# Side-chain substitutions in a minibinder against a plant methionine sulfoxide reductase

The target is peptide-methionine (R)-S-oxide reductase from a flowering plant (Mesangiospermae), an enzyme that repairs oxidized methionine.

Target sequence, possibly one domain of the protein: MAAAGSVQKTDEEWRAILSPEQFRILREKGTELKFTGEYDKFFDEGVYKCAGCGTPLYKSATKFNSGCGWPAFFEGLPGAINRTPDPDGRRTEITCAACGGHLGHVFKGEGFKTPTDERHCVNSVSIKFVSGN

Starting minibinder, 83 residues: NRRIEDLERAYKIFERVVEEGAELSEEDRDVLRRAGGFALEDMRENMSEVRESAARSGNLEKARVTEELMREVAKLGEEGRRQ

Folding the sequences together gives this model.
Amino acid sequence: MAAAGSVQKTDEEWRAILSPEQFRILREKGTELKFTGEYDKFFDEGVYKCAGCGTPLYKSATKFNSGCGWPAFFEGLPGAINRTPDPDGRRTEITCAACGGHLGHVFKGEGFKTPTDERHCVNSVSIKFVSGN
Amino acid sequence: NRRIEDLERAYKIFERVVEEGAELSEEDRDVLRRAGGFALEDMRENMSEVRESAARSGNLEKARVTEELMREVAKLGEEGRRQ
Repeated sequence: MAAAGSVQKTDEEWRAILSPEQFRILREKGTELKFTGEYDKFFDEGVYKCAGCGTPLYKSATKFNSGCGWPAFFEGLPGAINRTPDPDGRRTEITCAACGGHLGHVFKGEGFKTPTDERHCVNSVSIKFVSGN
Repeated sequence: NRRIEDLERAYKIFERVVEEGAELSEEDRDVLRRAGGFALEDMRENMSEVRESAARSGNLEKARVTEELMREVAKLGEEGRRQ
């Protein structure tokens, strides 16, 4: 099991509350198709929460247009994001620290004009936007 | 720009066929021919993941449709390379 914090559920419990696509991505570590996600080209002001457990993960102020076909953030909220190298060593997985839900991968050093030199490449299906108003 | 637009359209075609049961139109096929090997190379890992996940969850029809689409995309990409 990925790092589990304050939110732990069995696969059966997760299946009861997640859509099949949410389960594939959050629990089975799948990746949504590029360019198809709800938040790919979405930049409204607010907060993105984990779609599984509701933990706040990213503020809209950290979202940027990477052009890569998935939502991109340059920084997560304090303590919200865990990082784990993939078994093959190529990429670093990012997960919700509270429930272990798969979010995507983080990349460094790509040259984007952002404060952190990082791109959290996040599946839209793994997050849910809540307006800041 | 044109290449990115064609790639984006290729992913949207994949979604419509696999998730919505749509059939490829001639316009869709033209997009896939223009995108050629570039689209197939970029899409391959993502499409394989969808196929494998569908199979693991017992959605054999989705797995079959995904595999057939992967073959068709490869075929159309080959046609586009030859012009």

The site runs from a helical stretch of the target, carrying E21, R24 and E28, into a loop spanning K29 to T36. Target residues K41, W70, R90 and R91 also lie in loops there, and the binder faces this surface with helices 1 and 2. All structures and binding effects described here come from computation, and none is an experimental result.

## Variant 1: N46K

N46K ranks lower than the starting design. On binder helix 2, N46 hydrogen bonds to the backbone of target T31 and rests against L33. Lysine is longer and lacks the amide, so it probably fits poorly this close to the target backbone, although the variant has no reliable pose to confirm that.

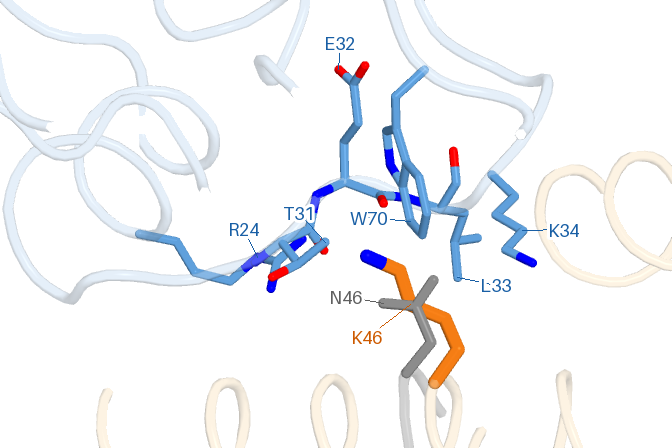
N46K laid onto the earlier design's pose, with the old side chain gray, the new one orange and target residues, including T31 and L33, blue. Here and below, any dashes link polar atoms that lie close in one sampled model; a bond that most other predictions lack is treated as absent in the text.

## Variant 2: E49Q

E49Q is predicted to bind worse than the start. The helix 2 glutamate forms a salt bridge with target R24, touches G30 and T31, and hydrogen bonds to the T31 backbone. Glutamine's contacts are uncertain, but it keeps the shape while removing the charge, which suggests the charge matters.

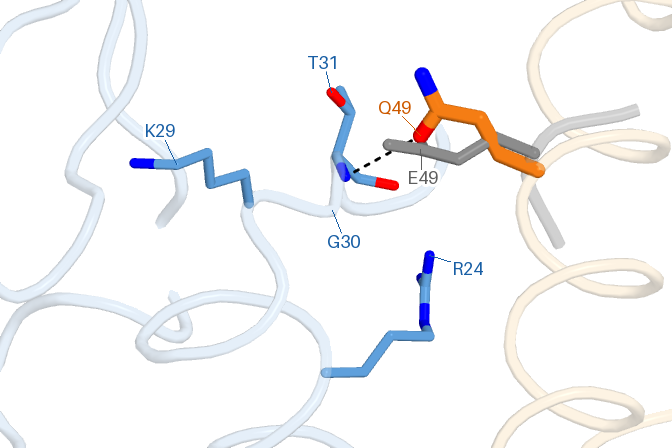
E49Q with target R24, K29, G30 and T31.

## Variant 3: L7V and Y11L

Together, L7V and Y11L are inferior to the start by the score. On helix 1, L7 lies against target F35, while Y11 covers target L33, K34 and F35. Both replacements are hydrophobic but smaller, so they may fall short of this patch. Their individual effects cannot be separated.

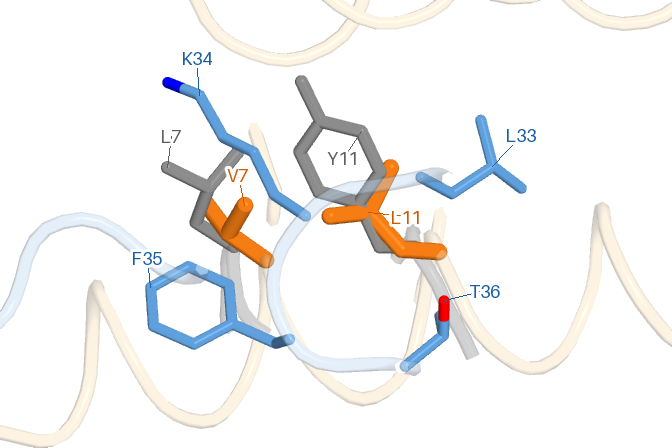
L7V and Y11L with target L33, K34, F35 and T36.

## Variant 4: V50Y

V50Y ranks higher than the start and is carried forward in the best design so far. Valine on helix 2 only grazes target R24 and L33, whereas tyrosine packs against both. The gain plausibly comes from a ring that reaches farther and offers a broad face to arginine and leucine.

Nearby contacts shift too. Binder E49 gains a salt bridge with target R91, giving up its G30 contact and its hydrogen bond to the T31 backbone. Binder S53 gains a hydrogen bond to target R24, and binder Y11 loses contact with target L33.

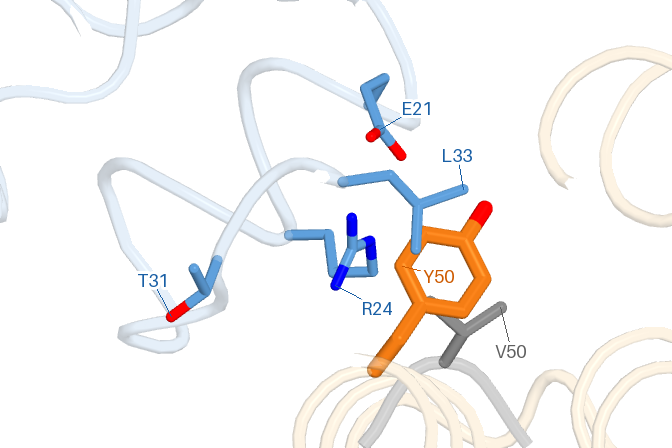
V50Y with target E21, R24, T31 and L33.

## Variant 5: Y50S

Y50S is predicted to weaken binding relative to the V50Y design. Serine retains a hydroxyl but removes the ring that meets target R24 and L33. It is probably too short to fill that space, though its placement is uncertain.

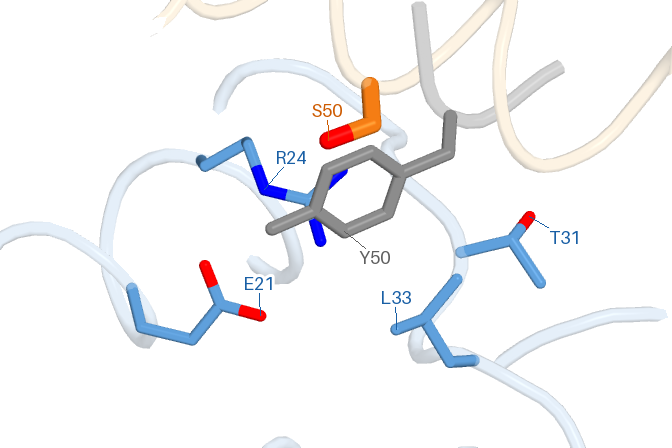
Y50S with target E21, R24, T31 and L33.

## Variant 6: Y11R and Y50E

The pair Y11R and Y50E ranks far lower than the best design so far. Binder Y11 sits against target K34 and F35, and binder Y50 against target R24 and L33. Swapping both rings for charged groups likely sacrifices packing and makes burial costly, but neither substitution can be blamed alone.

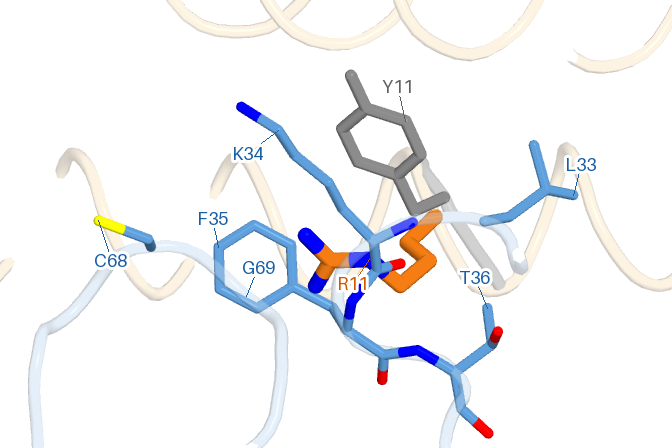
Y11R laid onto the earlier design's pose, with target residues including L33, K34 and F35.

## Variant 7: S53D

With S53D, the design is predicted to bind worse. S53 on helix 2 hydrogen bonds to target R24, so an aspartate might seem a natural partner. However, the serine bonds to target E28 in the starting design, and that nearby acid could repel a carboxylate. No dependable pose is available to check this.

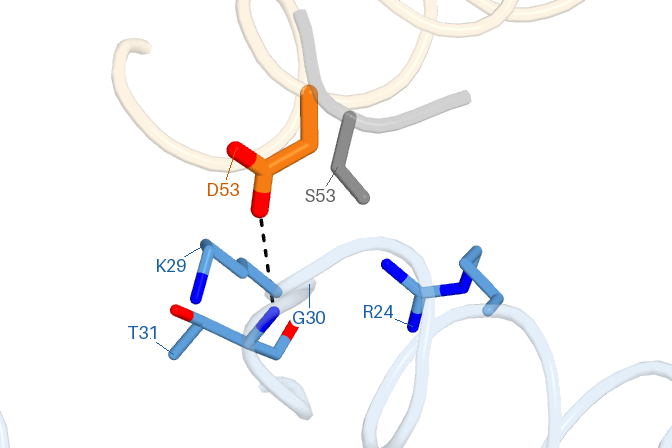
S53D with target R24, K29, G30 and T31.

## Variant 8: Y50T

Y50T is inferior by the score, so tyrosine stays. Threonine is short and branched like the original valine, and presumably cannot cover target R24 and L33 as the ring does. Valine, serine and threonine all trail tyrosine, which points to a need for reach and packing surface.

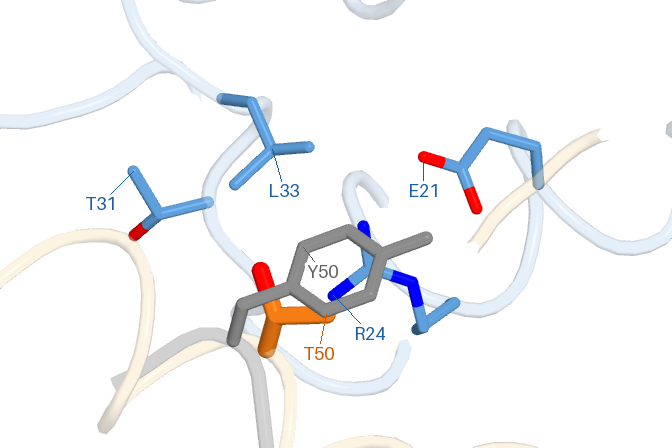
Y50T laid onto the earlier design's pose, with target residues including R24 and L33.

## Variant 9: E8W

E8W is predicted to weaken binding greatly. E8 on helix 1 does two jobs, leaning on target F35 and forming a salt bridge with K41. Tryptophan could in principle pack with phenylalanine, but it cannot replace the ion pair, and its bulk may not fit.

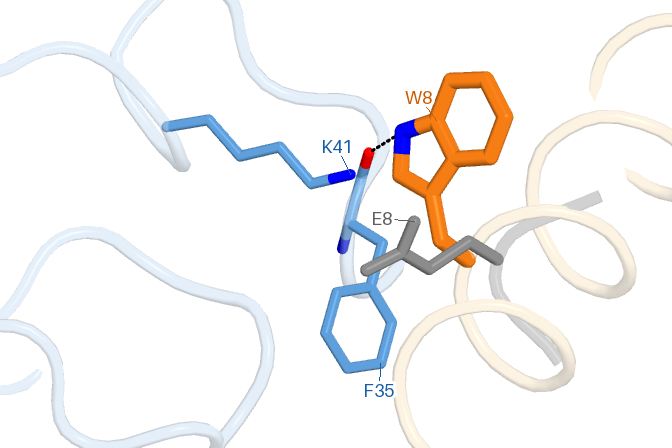
E8W with target F35 and K41.

## Variant 10: Y11W

Y11W ranks far lower than the best design so far. Tyrosine lies across target K34 and F35, while the tryptophan variant cannot be placed reliably. Aromatic character alone appears insufficient: the wider indole may crowd the loop, or the tyrosine hydroxyl may matter in a way the contacts do not reveal.

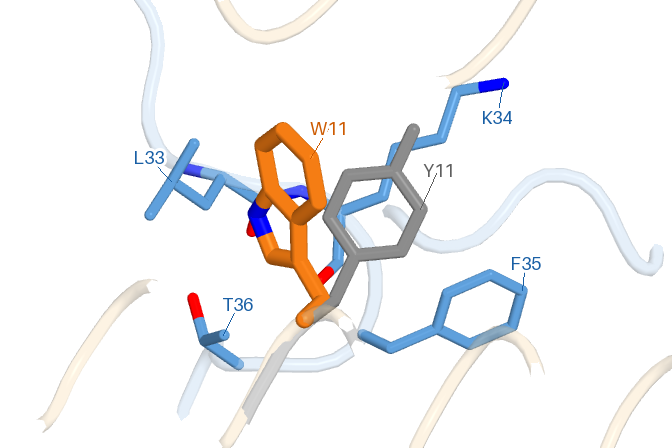
Y11W laid onto the earlier design's pose, with target L33, K34, F35 and T36.

## Variant 11: D42E

The D42E variant is predicted to bind worse. D42 on helix 2 forms a salt bridge with target K34. Glutamate keeps the charge but adds a methylene, so the loss may reflect poorer spacing or the cost of ordering a more flexible side chain.

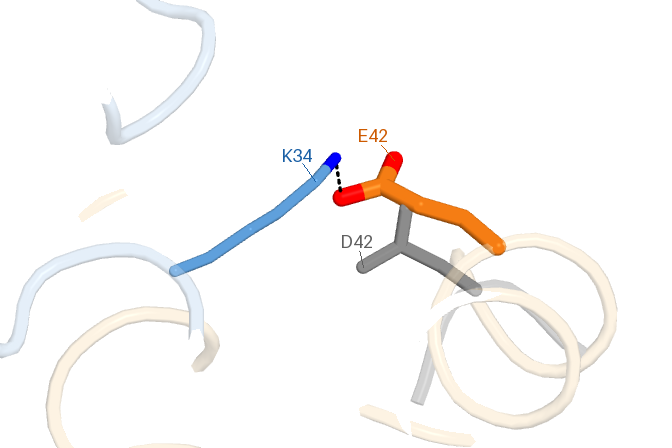
D42E with target K34.

## Variant 12: E15V

E15V ranks lower and is not kept. E15 on helix 1 packs against target T36 and has no salt bridge to the target. Valine may be too short to maintain that contact, and its branching is less favorable in a helix. Without a trustworthy pose, both explanations remain open.

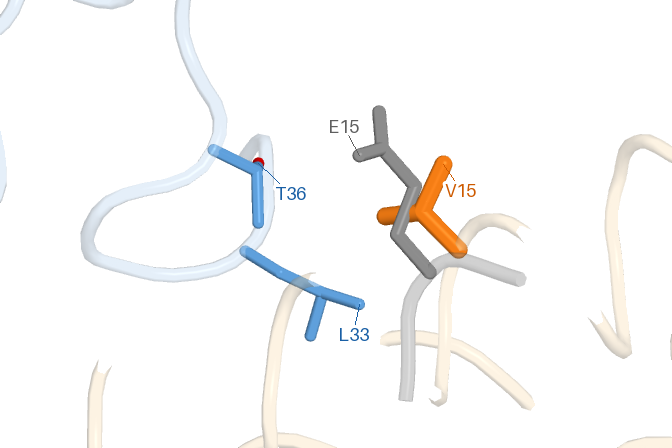
E15V with target L33 and T36.

## Variant 13: L7K and S53E

Combining L7K with S53E is predicted to weaken binding sharply. Lysine puts a charge where leucine meets target F35, and glutamate replaces the small serine that bonds to target R24. Either could disturb the fit, and their shares of the loss are unknown.

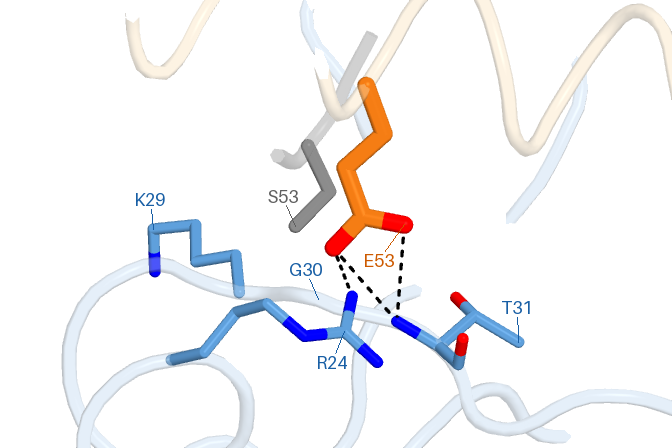
S53E with target R24, K29, G30 and T31.

## Variant 14: E49W

By the score, E49W is inferior to the best design so far, in which E49 pairs with target R91. Tryptophan removes the charge and adds bulk. Alongside E49Q, this suggests that an acid suits this position near the target's arginines.

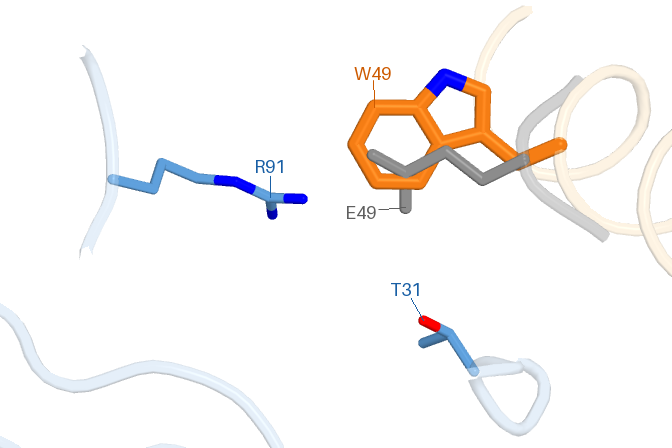
E49W with target T31 and R91.

## Variant 15: Y11E and S53L

Y11E with S53L ranks far lower. The first substitution removes the ring lying on target K34 and F35, and the second removes the hydroxyl bonded to target R24. Contacts on both helices probably suffer, but this variant cannot show whether leucine alone would be tolerated.

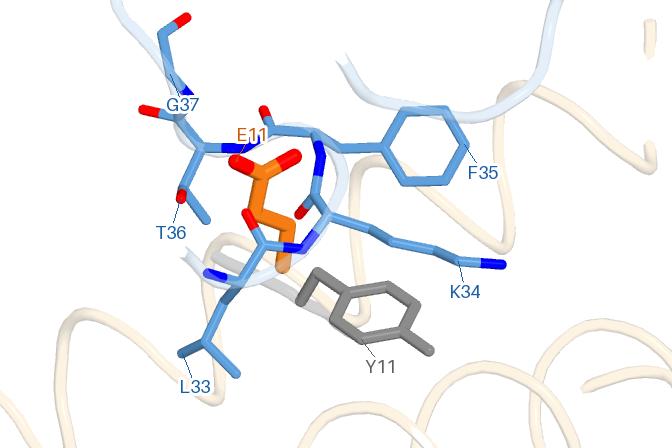
Y11E laid onto the earlier design's pose, with target residues including L33, K34 and F35.

## Variant 16: E49D and S53D

The variant carrying E49D and S53D is predicted to bind worse. Aspartate shortens the acid that reaches target R91, while S53D again replaces the serine bonded to target R24. Since S53D ranks lower by itself, the result says little about the length needed at position 49.

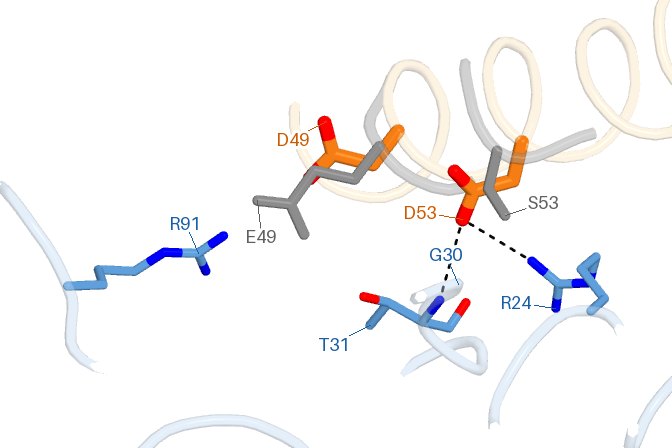
E49D and S53D with target R24, G30, T31 and R91.

## Variant 17: E8K and N46Q

E8K plus N46Q is far inferior by the score. E8K reverses the charge facing target K41, likely turning attraction into repulsion. In the best design so far, N46 touches target L33 and W70 and hydrogen bonds to the K34 backbone, an arrangement a longer amide might upset. Neither substitution is tested alone.

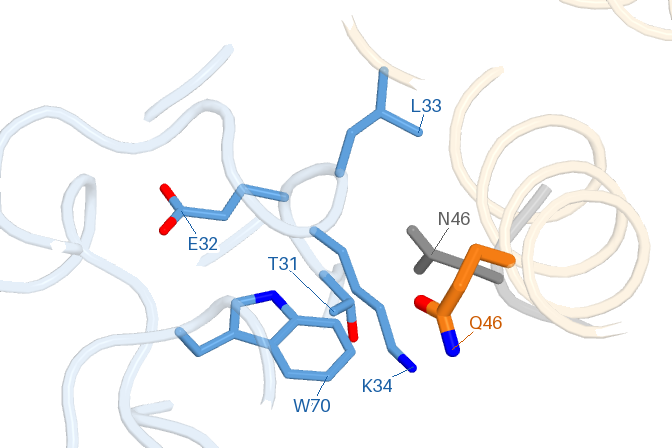
N46Q with target residues including L33, K34 and W70.

## Variant 18: E15Y and A54H

E15Y with A54H ranks far higher, and both join V50Y in the best design so far. On helix 1, Y15 keeps the contact with target T36, now using a broad, uncharged side chain. On helix 2, H54 packs against target R24, which alanine scarcely reaches.

Elsewhere, binder Y11 regains target L33, binder N46 adds packing with target K34, and binder S57 meets target R24 as Y50 loses contact with it. Fuller coverage of the loop and the arginine may explain the gain, but the credit belongs to the pair.

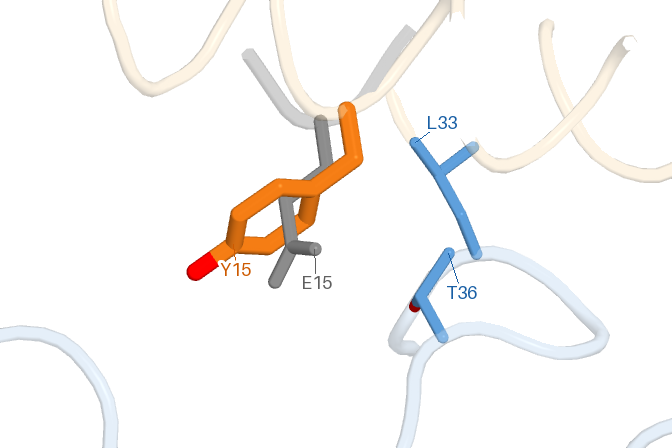
E15Y with target L33 and T36.

## Variant 19: Y11E

Y11E is predicted to bind far worse than the design carrying Y15, Y50 and H54. There, Y11 spans target L33, K34 and F35. Glutamate could conceivably pair with the lysine, but is probably a poor partner for the hydrophobic residues on either side. Here the large loss traces to position 11 alone.

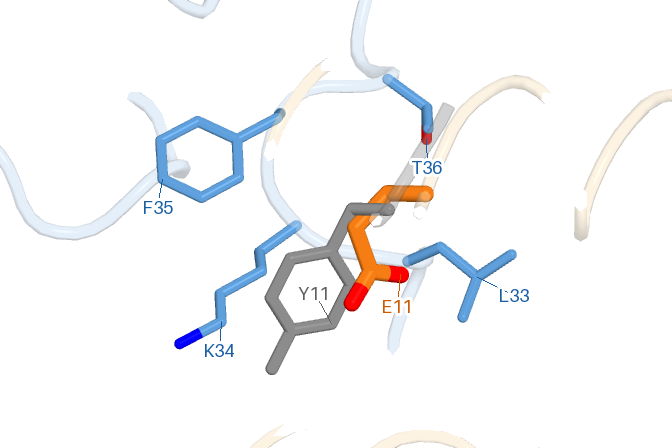
Y11E with target L33, K34, F35 and T36.

## The final design and what this target wants

The best design overall carries E15Y, V50Y and A54H. It ranks far higher than the start, and its interface is predicted with confidence.

Final sequence: NRRIEDLERAYKIFYRVVEEGAELSEEDRDVLRRAGGFALEDMRENMSEYRESHARSGNLEKARVTEELMREVAKLGEEGRRQ

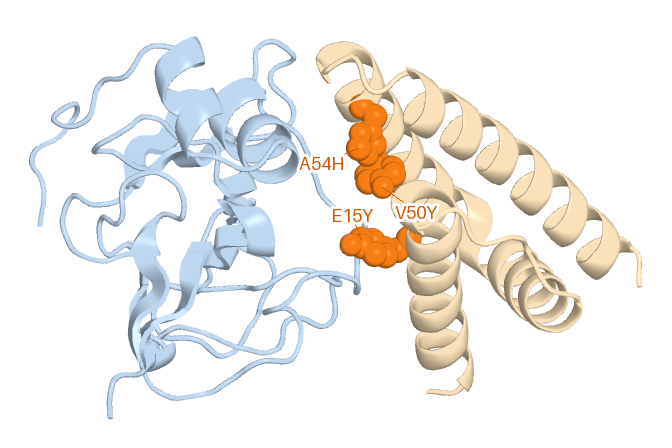
The final complex, with the target pale blue, the binder pale orange and the E15Y, V50Y and A54H side chains as orange spheres.

On binder helix 1, the predictions favor tyrosine at 11 across target L33, K34 and F35, and glutamate at 8 between target F35 and K41. Leucine at 7 adds hydrophobic contact with F35, though it is never varied alone.

On helix 2, they favor aspartate at 42 for target K34, asparagine at 46 for the loop backbone, glutamate at 49 for target R91 and a small serine at 53 for target R24. Position 50 does best with tyrosine, which in the final design packs against target E32 and L33. Tyrosine at 15 and histidine at 54 are favored together, covering target T36 and R24. The salt bridge from binder E45 to target R90 and the like-charge approach of binder E19 to target E21 remain untested.

The predictions argue against removing the paired acids at 8 and 49, lengthening D42 or N46, placing an acid at 53, or using valine at 15 or a short side chain at 50. Replacing Y11 is especially disfavored, even with another aromatic residue.